# Mutating a minibinder against an aminoacyl-tRNA synthetase anticodon-binding domain

The surface covered by this binder is a patch of helices with an adjoining loop, where methionines and other hydrophobic side chains lie among lysines, glutamates and an arginine. It belongs to an aminoacyl-tRNA synthetase class I anticodon-binding domain-containing protein from Candidatus Roizmanbacteria.

Target sequence: MCEFFFNQPHSTEAVDLLSDKKELLGNIYKKLEGIKEWKANIIGEEMMELVKEKKMKTGEFFMILRIIITGRKISPPLNESMEILGKEECLKRLTKG

The starting design was an 80-residue minibinder. Its second helix made most of the contacts, its first helix added others, and its third reached the target's loop.

Starting sequence: NNSSSKKDKLFEEGRKEARDAYDKLEKVVDLGDDGMDEDEIIENIDVLDMFLNSFGHRMSKKERKKVKKLYDKAVAKLEQ

Backbone model:
């Protein structure tokens, strides 16, 4: 369940998304990089702003982000998981490595 | 102020999306509707998760409990 807290996931879905969604993940990277207070609610608010800017479906957006961060479609609450992982680790996972 | 108004707009829009996701999941979980595939169920679960974790502090205890209860049932449905 929580292996993703220690290692970047390499699931087939995560690997595919890193290639297929480079522009989206780059936009997420920039938004997260600019966050001063790394807190779950602020992470969520910034991601909702990006969802609206890109006119994406909220559920689709967060499912993609969850797969990239955790390697799974079902996992512990995403915002809290990202807070625990820390900004540097989340940014690393938005790239191949 | 503009910053407070922007956050209020995000909350209100998130609440509307969460209500829509809640109603859809309730049909699947409590009413046996087979109209949504697994990815659609997951997408709606993620809307509830985002709302609870981004704006839970703005929700009443009653609303949080109600949304959390359905969220847990929907997750359990996917995990068998």
């Amino acid at each position: 369940m929580c292996e993703f807290f220690f290692n970047q996931p390499h699931s087939t879905e995560a690997v595919d998304l890193l290639s297929d969604k480079k522009e989206l993940l780059g936009n997420i990277y920039k938004k997260l990089e600019g966050i001063k207070e790394w807190k779950a609610n602020i992470i969520g608010e910034e991601m909702m702003e990006l969802v609206k800017e890109k006119k994406m479906k909220t559920g689709e957006f967060f499912m993609i982000l969850r797969i990239i961060i955790t390697g799974r479609k079902i996992s512990p609450p995403l915002n809290e998981s990202m807070e625990i992982l820390g900004k540097e680790e989340c940014l690393k996972r938005l790239t191949k490595g | 102020n503009n910053s407070s108004s922007k956050k209020d707009k995000l909350f209100e829009e998130g609440r509307k999306e969460a209500r829509d996701a809640y109603d859809k999941l309730e049909k699947v979980v409590d009413l046996g509707d087979d109209g949504m595939d697994e990815d659609e169920i997951i997408e709606n679960i993620d809307v509830l998760d985002m709302f609870l974790n981004s704006f839970g502090h703005r929700m009443s205890k009653k609303e949080r409990k109600k949304v959390k209860k359905l969220y847990d049932k929907a997750v359990a449905k996917l995990e068998q």

Every structure and binding effect described here was computed rather than measured. Each round mutated the parent sequence, meaning the best design up to that point, and all mutations were in the binder.

1. The first round combined Leu10Phe/Glu13Asn/Glu43Gln. In helix 1, Leu10 had rested against the target's Met48, Glu49 and Lys52, and Glu13 had formed a salt bridge with that lysine. Glu43, in helix 2, had covered target Gly59, Glu60 and Met63. With these mutations, the complex was predicted to be far less stable. No reliable binding arrangement emerged, so the loss could not be traced to one mutation.

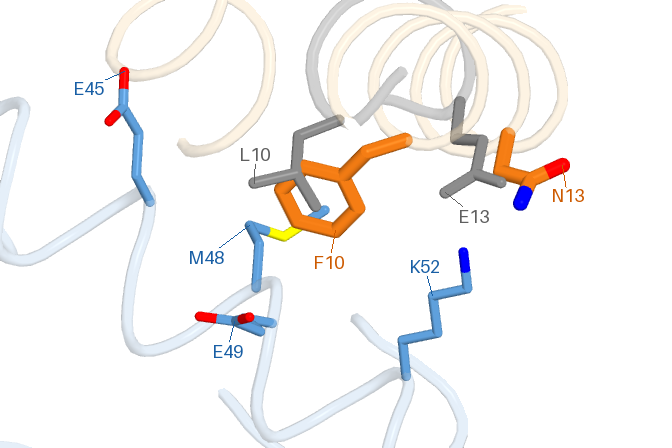
Leu10Phe and Glu13Asn near target Met48, Glu49 and Lys52, with old side chains gray, new ones orange and target residues blue. The close-ups each come from a single predicted structure, whose polar contacts are dashed; the text goes by what most predictions agree on, which may be fewer bonds.

2. Lys6Glu/Leu10Met/Val47Thr changed Leu10 again, along with Lys6, a salt-bridge partner of target Glu49, and Val47, which had touched target Thr58. Versus the parent sequence, this variant was predicted to be a much weaker binder, and its position on the target was uncertain. Placing a glutamate opposite another may have caused repulsion, although that change was not tested alone.

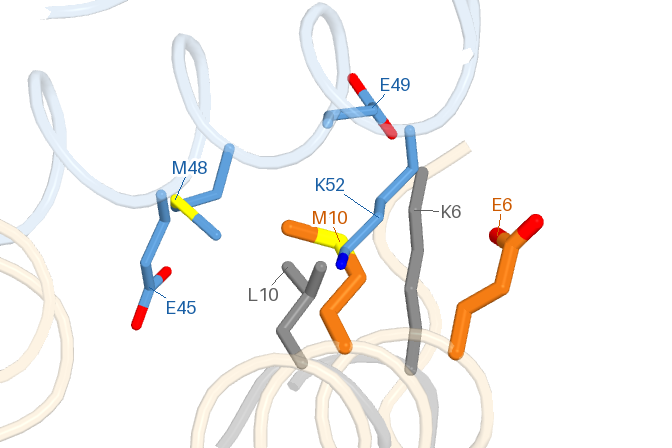
Leu10Met and Lys6Glu beside target Glu45, Met48, Glu49 and Lys52.

3. Next came Asp46Tyr/Ser54Ala/Glu79Ala. In helix 2, Asp46 had contacted the target's Phe62, hydrogen-bonded to its Met63 backbone and paired with its Arg66, while Ser54 had touched target Gly44 and hydrogen-bonded to target Asn79. Glu79, in helix 3, had only grazed target Ile74. Predicted binding was severely impaired, with no dependable model of the complex. The bulky tyrosine may have fitted poorly, but the other mutations could have contributed.

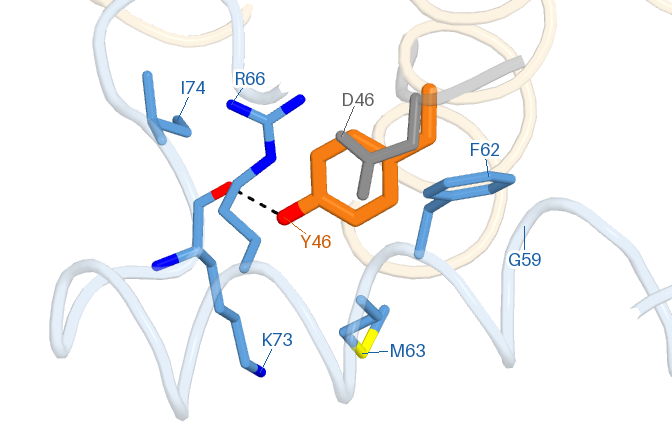
Asp46Tyr among target residues including Phe62, Met63 and Arg66.

4. Glu43Asp shortened the side chain that had lain across target Gly59, Glu60 and Met63. With this mutation, the complex was expected to be less stable. Asp43 reached only the glycine. Elsewhere, binder Ile42 gained contact with target Ile74, and binder Ser54 switched its hydrogen bond from target Asn79 to the backbone of target Gly44. Since the charge was unchanged, lost reach was the likely cause.

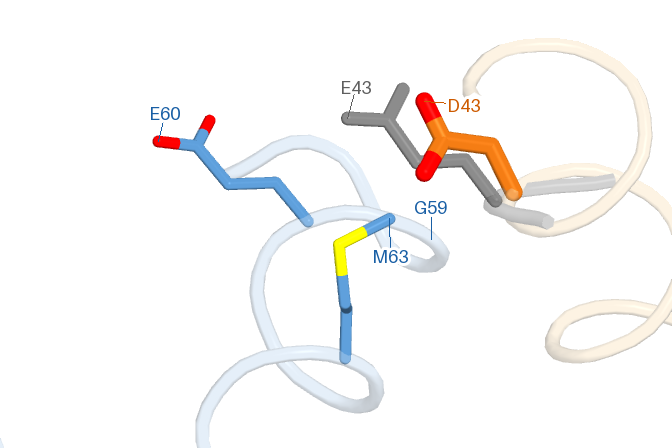
Glu43Asp opposite target Gly59, Glu60 and Met63.

5. Asp46Ala/Ser54Val put nonpolar side chains in place of the aspartate that had engaged target Phe62, Met63 and Arg66 and the serine that had met target Gly44 and Asn79. The variant was predicted to bind about as well as the parent sequence, which was retained. Ala46 made only glancing contacts, while Val54 sat against target Gly44 and Glu45. Binder Ile42 gained target Ile74, and binder Phe55 lost target Glu45. New packing may have offset the missing polar bonds, or those bonds may have been worth little.

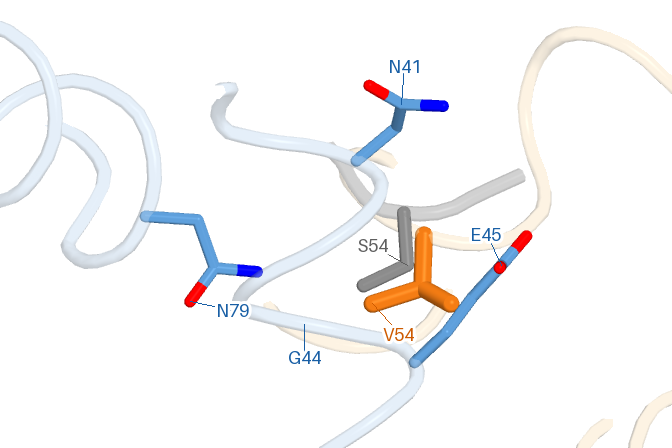
Ser54Val beside target Asn41, Gly44, Glu45 and Asn79.

6. Asp39Tyr/Val47Tyr/Asp49Tyr placed three tyrosines in helix 2. Asp39 had paired with target Lys73, and Val47 had touched target Thr58. Asp49 had formed a salt bridge with the target's Arg66, leaned on its Pro77 and hydrogen-bonded to its Leu78 backbone. Modelled binding was greatly impaired, and the binder could not be placed with confidence. Lost charge pairs and added bulk were both plausible causes.

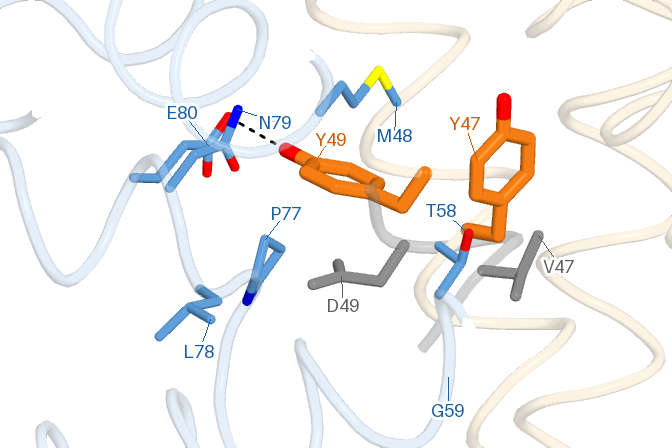
Asp49Tyr and Val47Tyr near target Thr58, Pro77 and Leu78.

7. Glu13Asn, now on its own, replaced the glutamate that had lain against target Lys52 in a salt bridge. The computed complex was about as stable as before, and the mutation was not kept. Asn13 only brushed the lysine, and binder Met50 gained contact with target Leu78. That salt bridge therefore seemed dispensable, pointing to the other mutations in round 1 as the likelier source of harm.

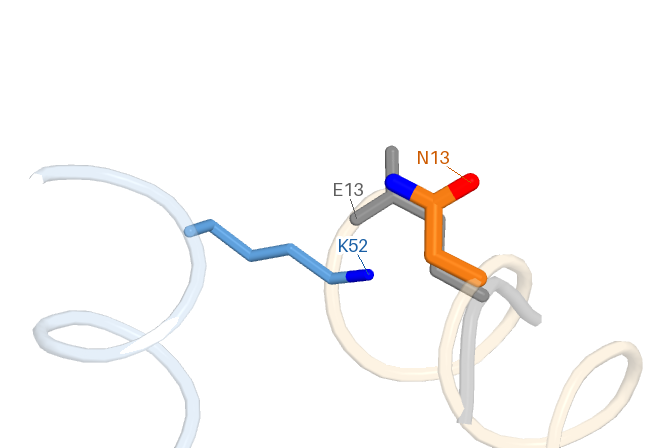
Glu13Asn next to target Lys52.

8. Asn53Gly/Glu79Gln removed a helix 2 side chain that had rested on target Asn79 and neutralized the helix 3 residue that had grazed target Ile74. Versus the parent sequence, this variant was predicted to be the stronger binder, and both mutations were carried forward. Gly53 lay just within reach of target Ala40, Asn41 and Asn79, while Gln79 still only grazed the isoleucine. These contacts did not explain the gain, and neither mutation could be credited separately.

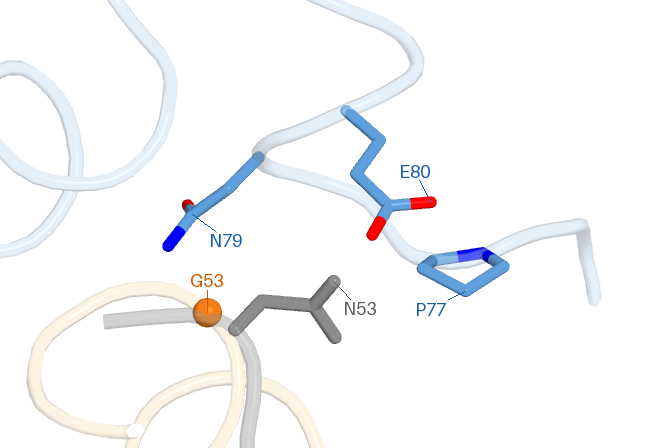
Asn53Gly near target Pro77, Asn79 and Glu80.

9. Phe55Thr/Gln79Gly replaced the helix 2 ring that had lain against target Glu45 and the new glutamine near target Ile74. Predicted binding was strongly impaired. Neither new residue kept a consistent contact with the target. Losing the ring's packing or weakening the binder's helices might have been responsible, since threonine and glycine are both relatively poor helix formers.

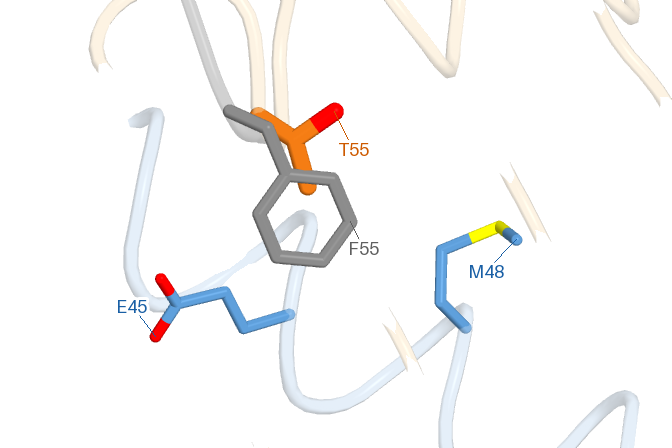
Phe55Thr beside target Glu45 and Met48.

10. Glu17Arg/Asp39Phe changed two acidic residues. Glu17, in helix 1, had paired with target Lys52 and hydrogen-bonded to target Thr58, while Asp39 had paired with target Lys73. Once the binder acquired these mutations, the complex was predicted to be far less stable, and it had no well-defined arrangement. Both lysines were deprived of an acidic partner, and the arginine may have added repulsion.

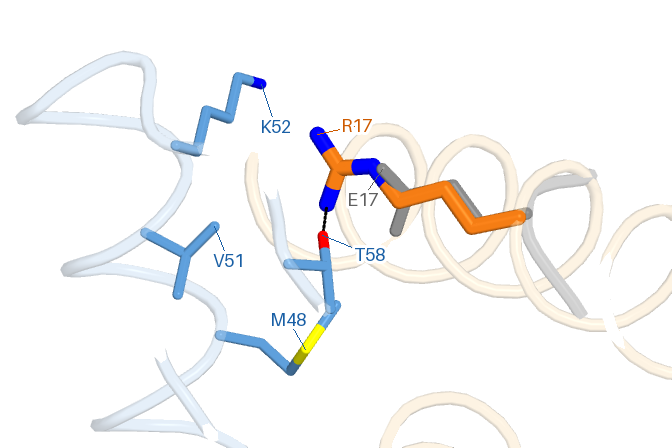
Glu17Arg near target Met48, Val51, Lys52 and Thr58.

11. Asp49Leu exchanged the aspartate that had linked target Arg66, Pro77 and Leu78 for a hydrophobic residue of similar shape. Compared with the parent sequence, the variant was expected to bind much more weakly. Leu49 still touched the proline but could make neither the salt bridge nor the backbone hydrogen bond. Binder Gly53 gained a backbone hydrogen bond to target Asn79, and binder Lys6 lost its packing against target Glu49. This single mutation suggested that the carboxylate was a major anchor.

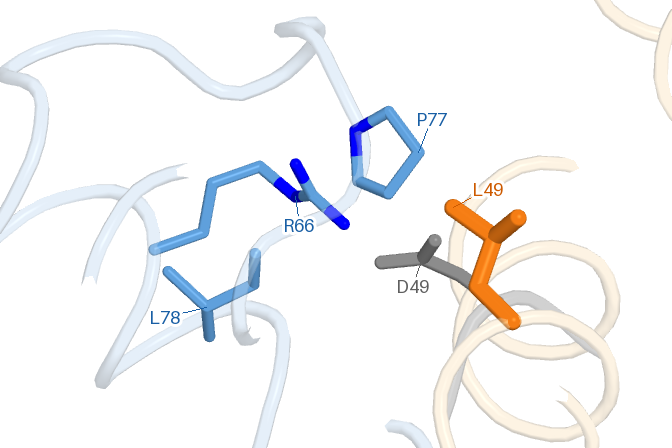
Asp49Leu with target Arg66, Pro77 and Leu78.

12. Ile42Pro/Glu43His/Val47Pro altered helix 2. Ile42 had nestled against target Met63, Lys73 and Ile74, Glu43 against target Gly59, Glu60 and Met63, and Val47 against target Thr58. Computed binding was severely impaired, leaving no trustworthy contacts to inspect. Proline lacks the backbone hydrogen needed for helical hydrogen bonds, so two of them may have distorted the main binding helix.

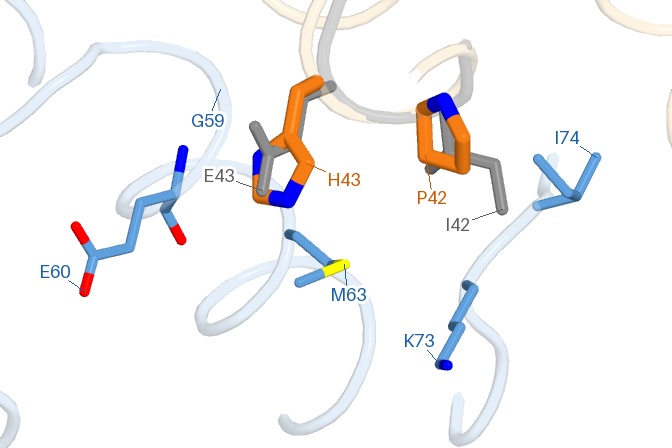
Glu43His and Ile42Pro near target Glu60, Met63, Lys73 and Ile74.

13. Asp49Leu/Ser54Asn/Val75Pro joined the mutation from round 11 to changes at Ser54, which had hydrogen-bonded to target Gly44 and Asn79, and at Val75, which had skimmed target Ile74 from helix 3. The resulting complex was predicted to be far less stable, and its geometry was unresolved. Asp49Leu alone had been very costly, so this round revealed little about the other two.

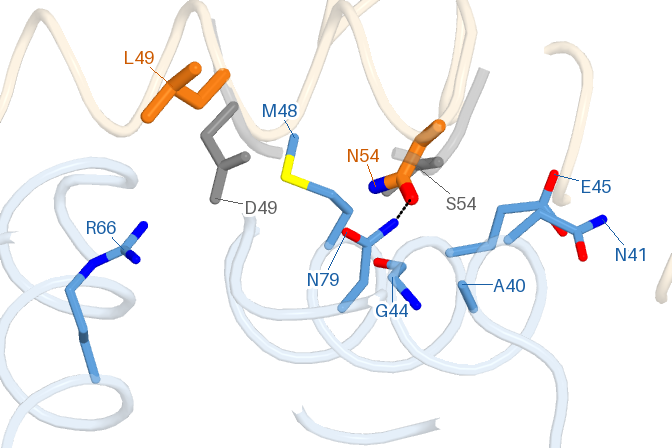
Ser54Asn and Asp49Leu among target residues including Gly44, Arg66 and Asn79.

14. Glu17Asp shortened the helix 1 side chain that had bonded with target Lys52 and Thr58. Versus the parent sequence, the variant was predicted to bind more strongly, and it became the new parent. Asp17 kept both the salt bridge and the hydrogen bond, while binder Glu13 gained packing against target Lys52 and binder Asp46 against target Met63. The shorter acid may have let the surfaces settle closer, whereas the same substitution at position 43 had cost contacts.

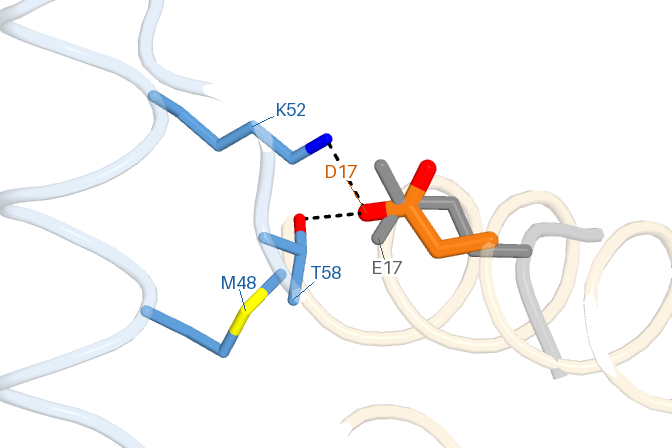
Glu17Asp beside target Met48, Lys52 and Thr58.

15. Ile42Leu/Ser54Thr/Leu78Ala spanned helices 2 and 3. In this parent, Ile42 had touched target Met63 and Lys73, Ser54 had met target Gly44 and Asn79, and the binder's Leu78 had rested on target Ile74. Predicted binding was improved, and all three mutations were kept. Leu42 added contact with target Ile74, as did binder Gln79, while Ala78 scarcely reached it. Thr54 preserved the serine's contacts, including the hydrogen bond, and took over target Glu45 from binder Phe55. Better packing at either site could have explained the gain, but no mutation was isolated.

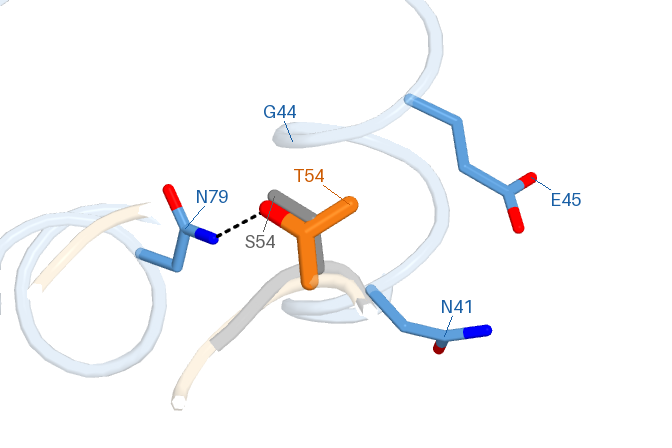
Ser54Thr with target Asn41, Gly44, Glu45 and Asn79.

16. Arg19Lys/Glu43Lys changed a helix 1 residue with no lasting target contact and reversed the charge lying over target Gly59, Glu60 and Met63. The modelled complex was about as stable as before, so the parent sequence stayed. Lys19 remained out of steady contact, and Lys43 covered the same residues as the glutamate had. Together with round 4, this suggested that length mattered more than charge at position 43.

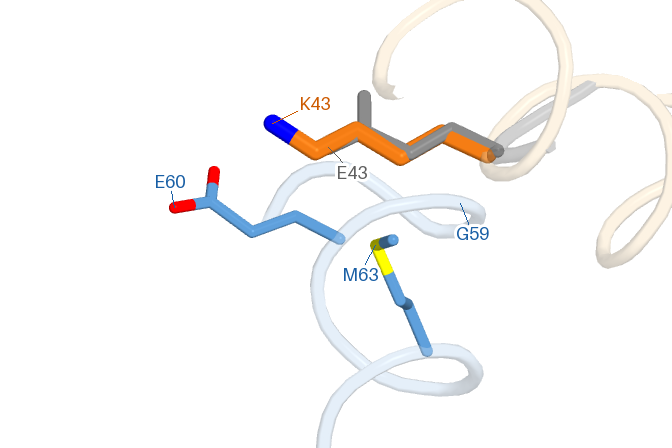
Glu43Lys opposite target Gly59, Glu60 and Met63.

The best design came from round 15 and carried Glu17Asp/Ile42Leu/Asn53Gly/Ser54Thr/Leu78Ala/Glu79Gln. It was predicted to bind far better than the starting design, through a confidently modelled interface.

Final sequence: NNSSSKKDKLFEEGRKDARDAYDKLEKVVDLGDDGMDEDEILENIDVLDMFLGTFGHRMSKKERKKVKKLYDKAVAKAQQ

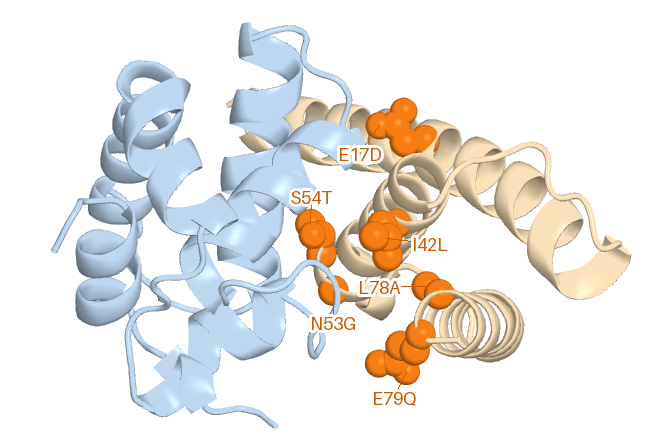
The whole final complex, with the target pale blue, the binder pale orange and side chains that differ from the start as orange spheres.

Against this target, the predictions favor an intact second helix with acidic residues facing the target's basic ones. The clearest case is binder Asp49, which engages target Arg66 and the backbone of target Leu78. At binder position 17, aspartate is preferred to glutamate opposite target Lys52 and Thr58. Binder Asp39 and Lys6 complement target Lys73 and Glu49, respectively, although they were only mutated alongside other residues. The salt bridges from binder Glu13 and, less certainly, Asp46 appear more expendable.

For packing, the predictions favor a long side chain of either charge at binder position 43. The best design also keeps the hydrophobic Leu10 and Met50 around target Met48, and Val47 against target Thr58. Binder Leu42, Thr54 and Ala78 are favored as a group, as are Gly53 and Gln79. The changes to avoid are removing the carboxylate at position 49 and shortening position 43 to aspartate. Evidence from combined mutations also argues against prolines in the helices, tyrosines crowded onto the binding face, charge reversals at positions 6 and 17, and replacing Phe55 and Gln79 with small residues.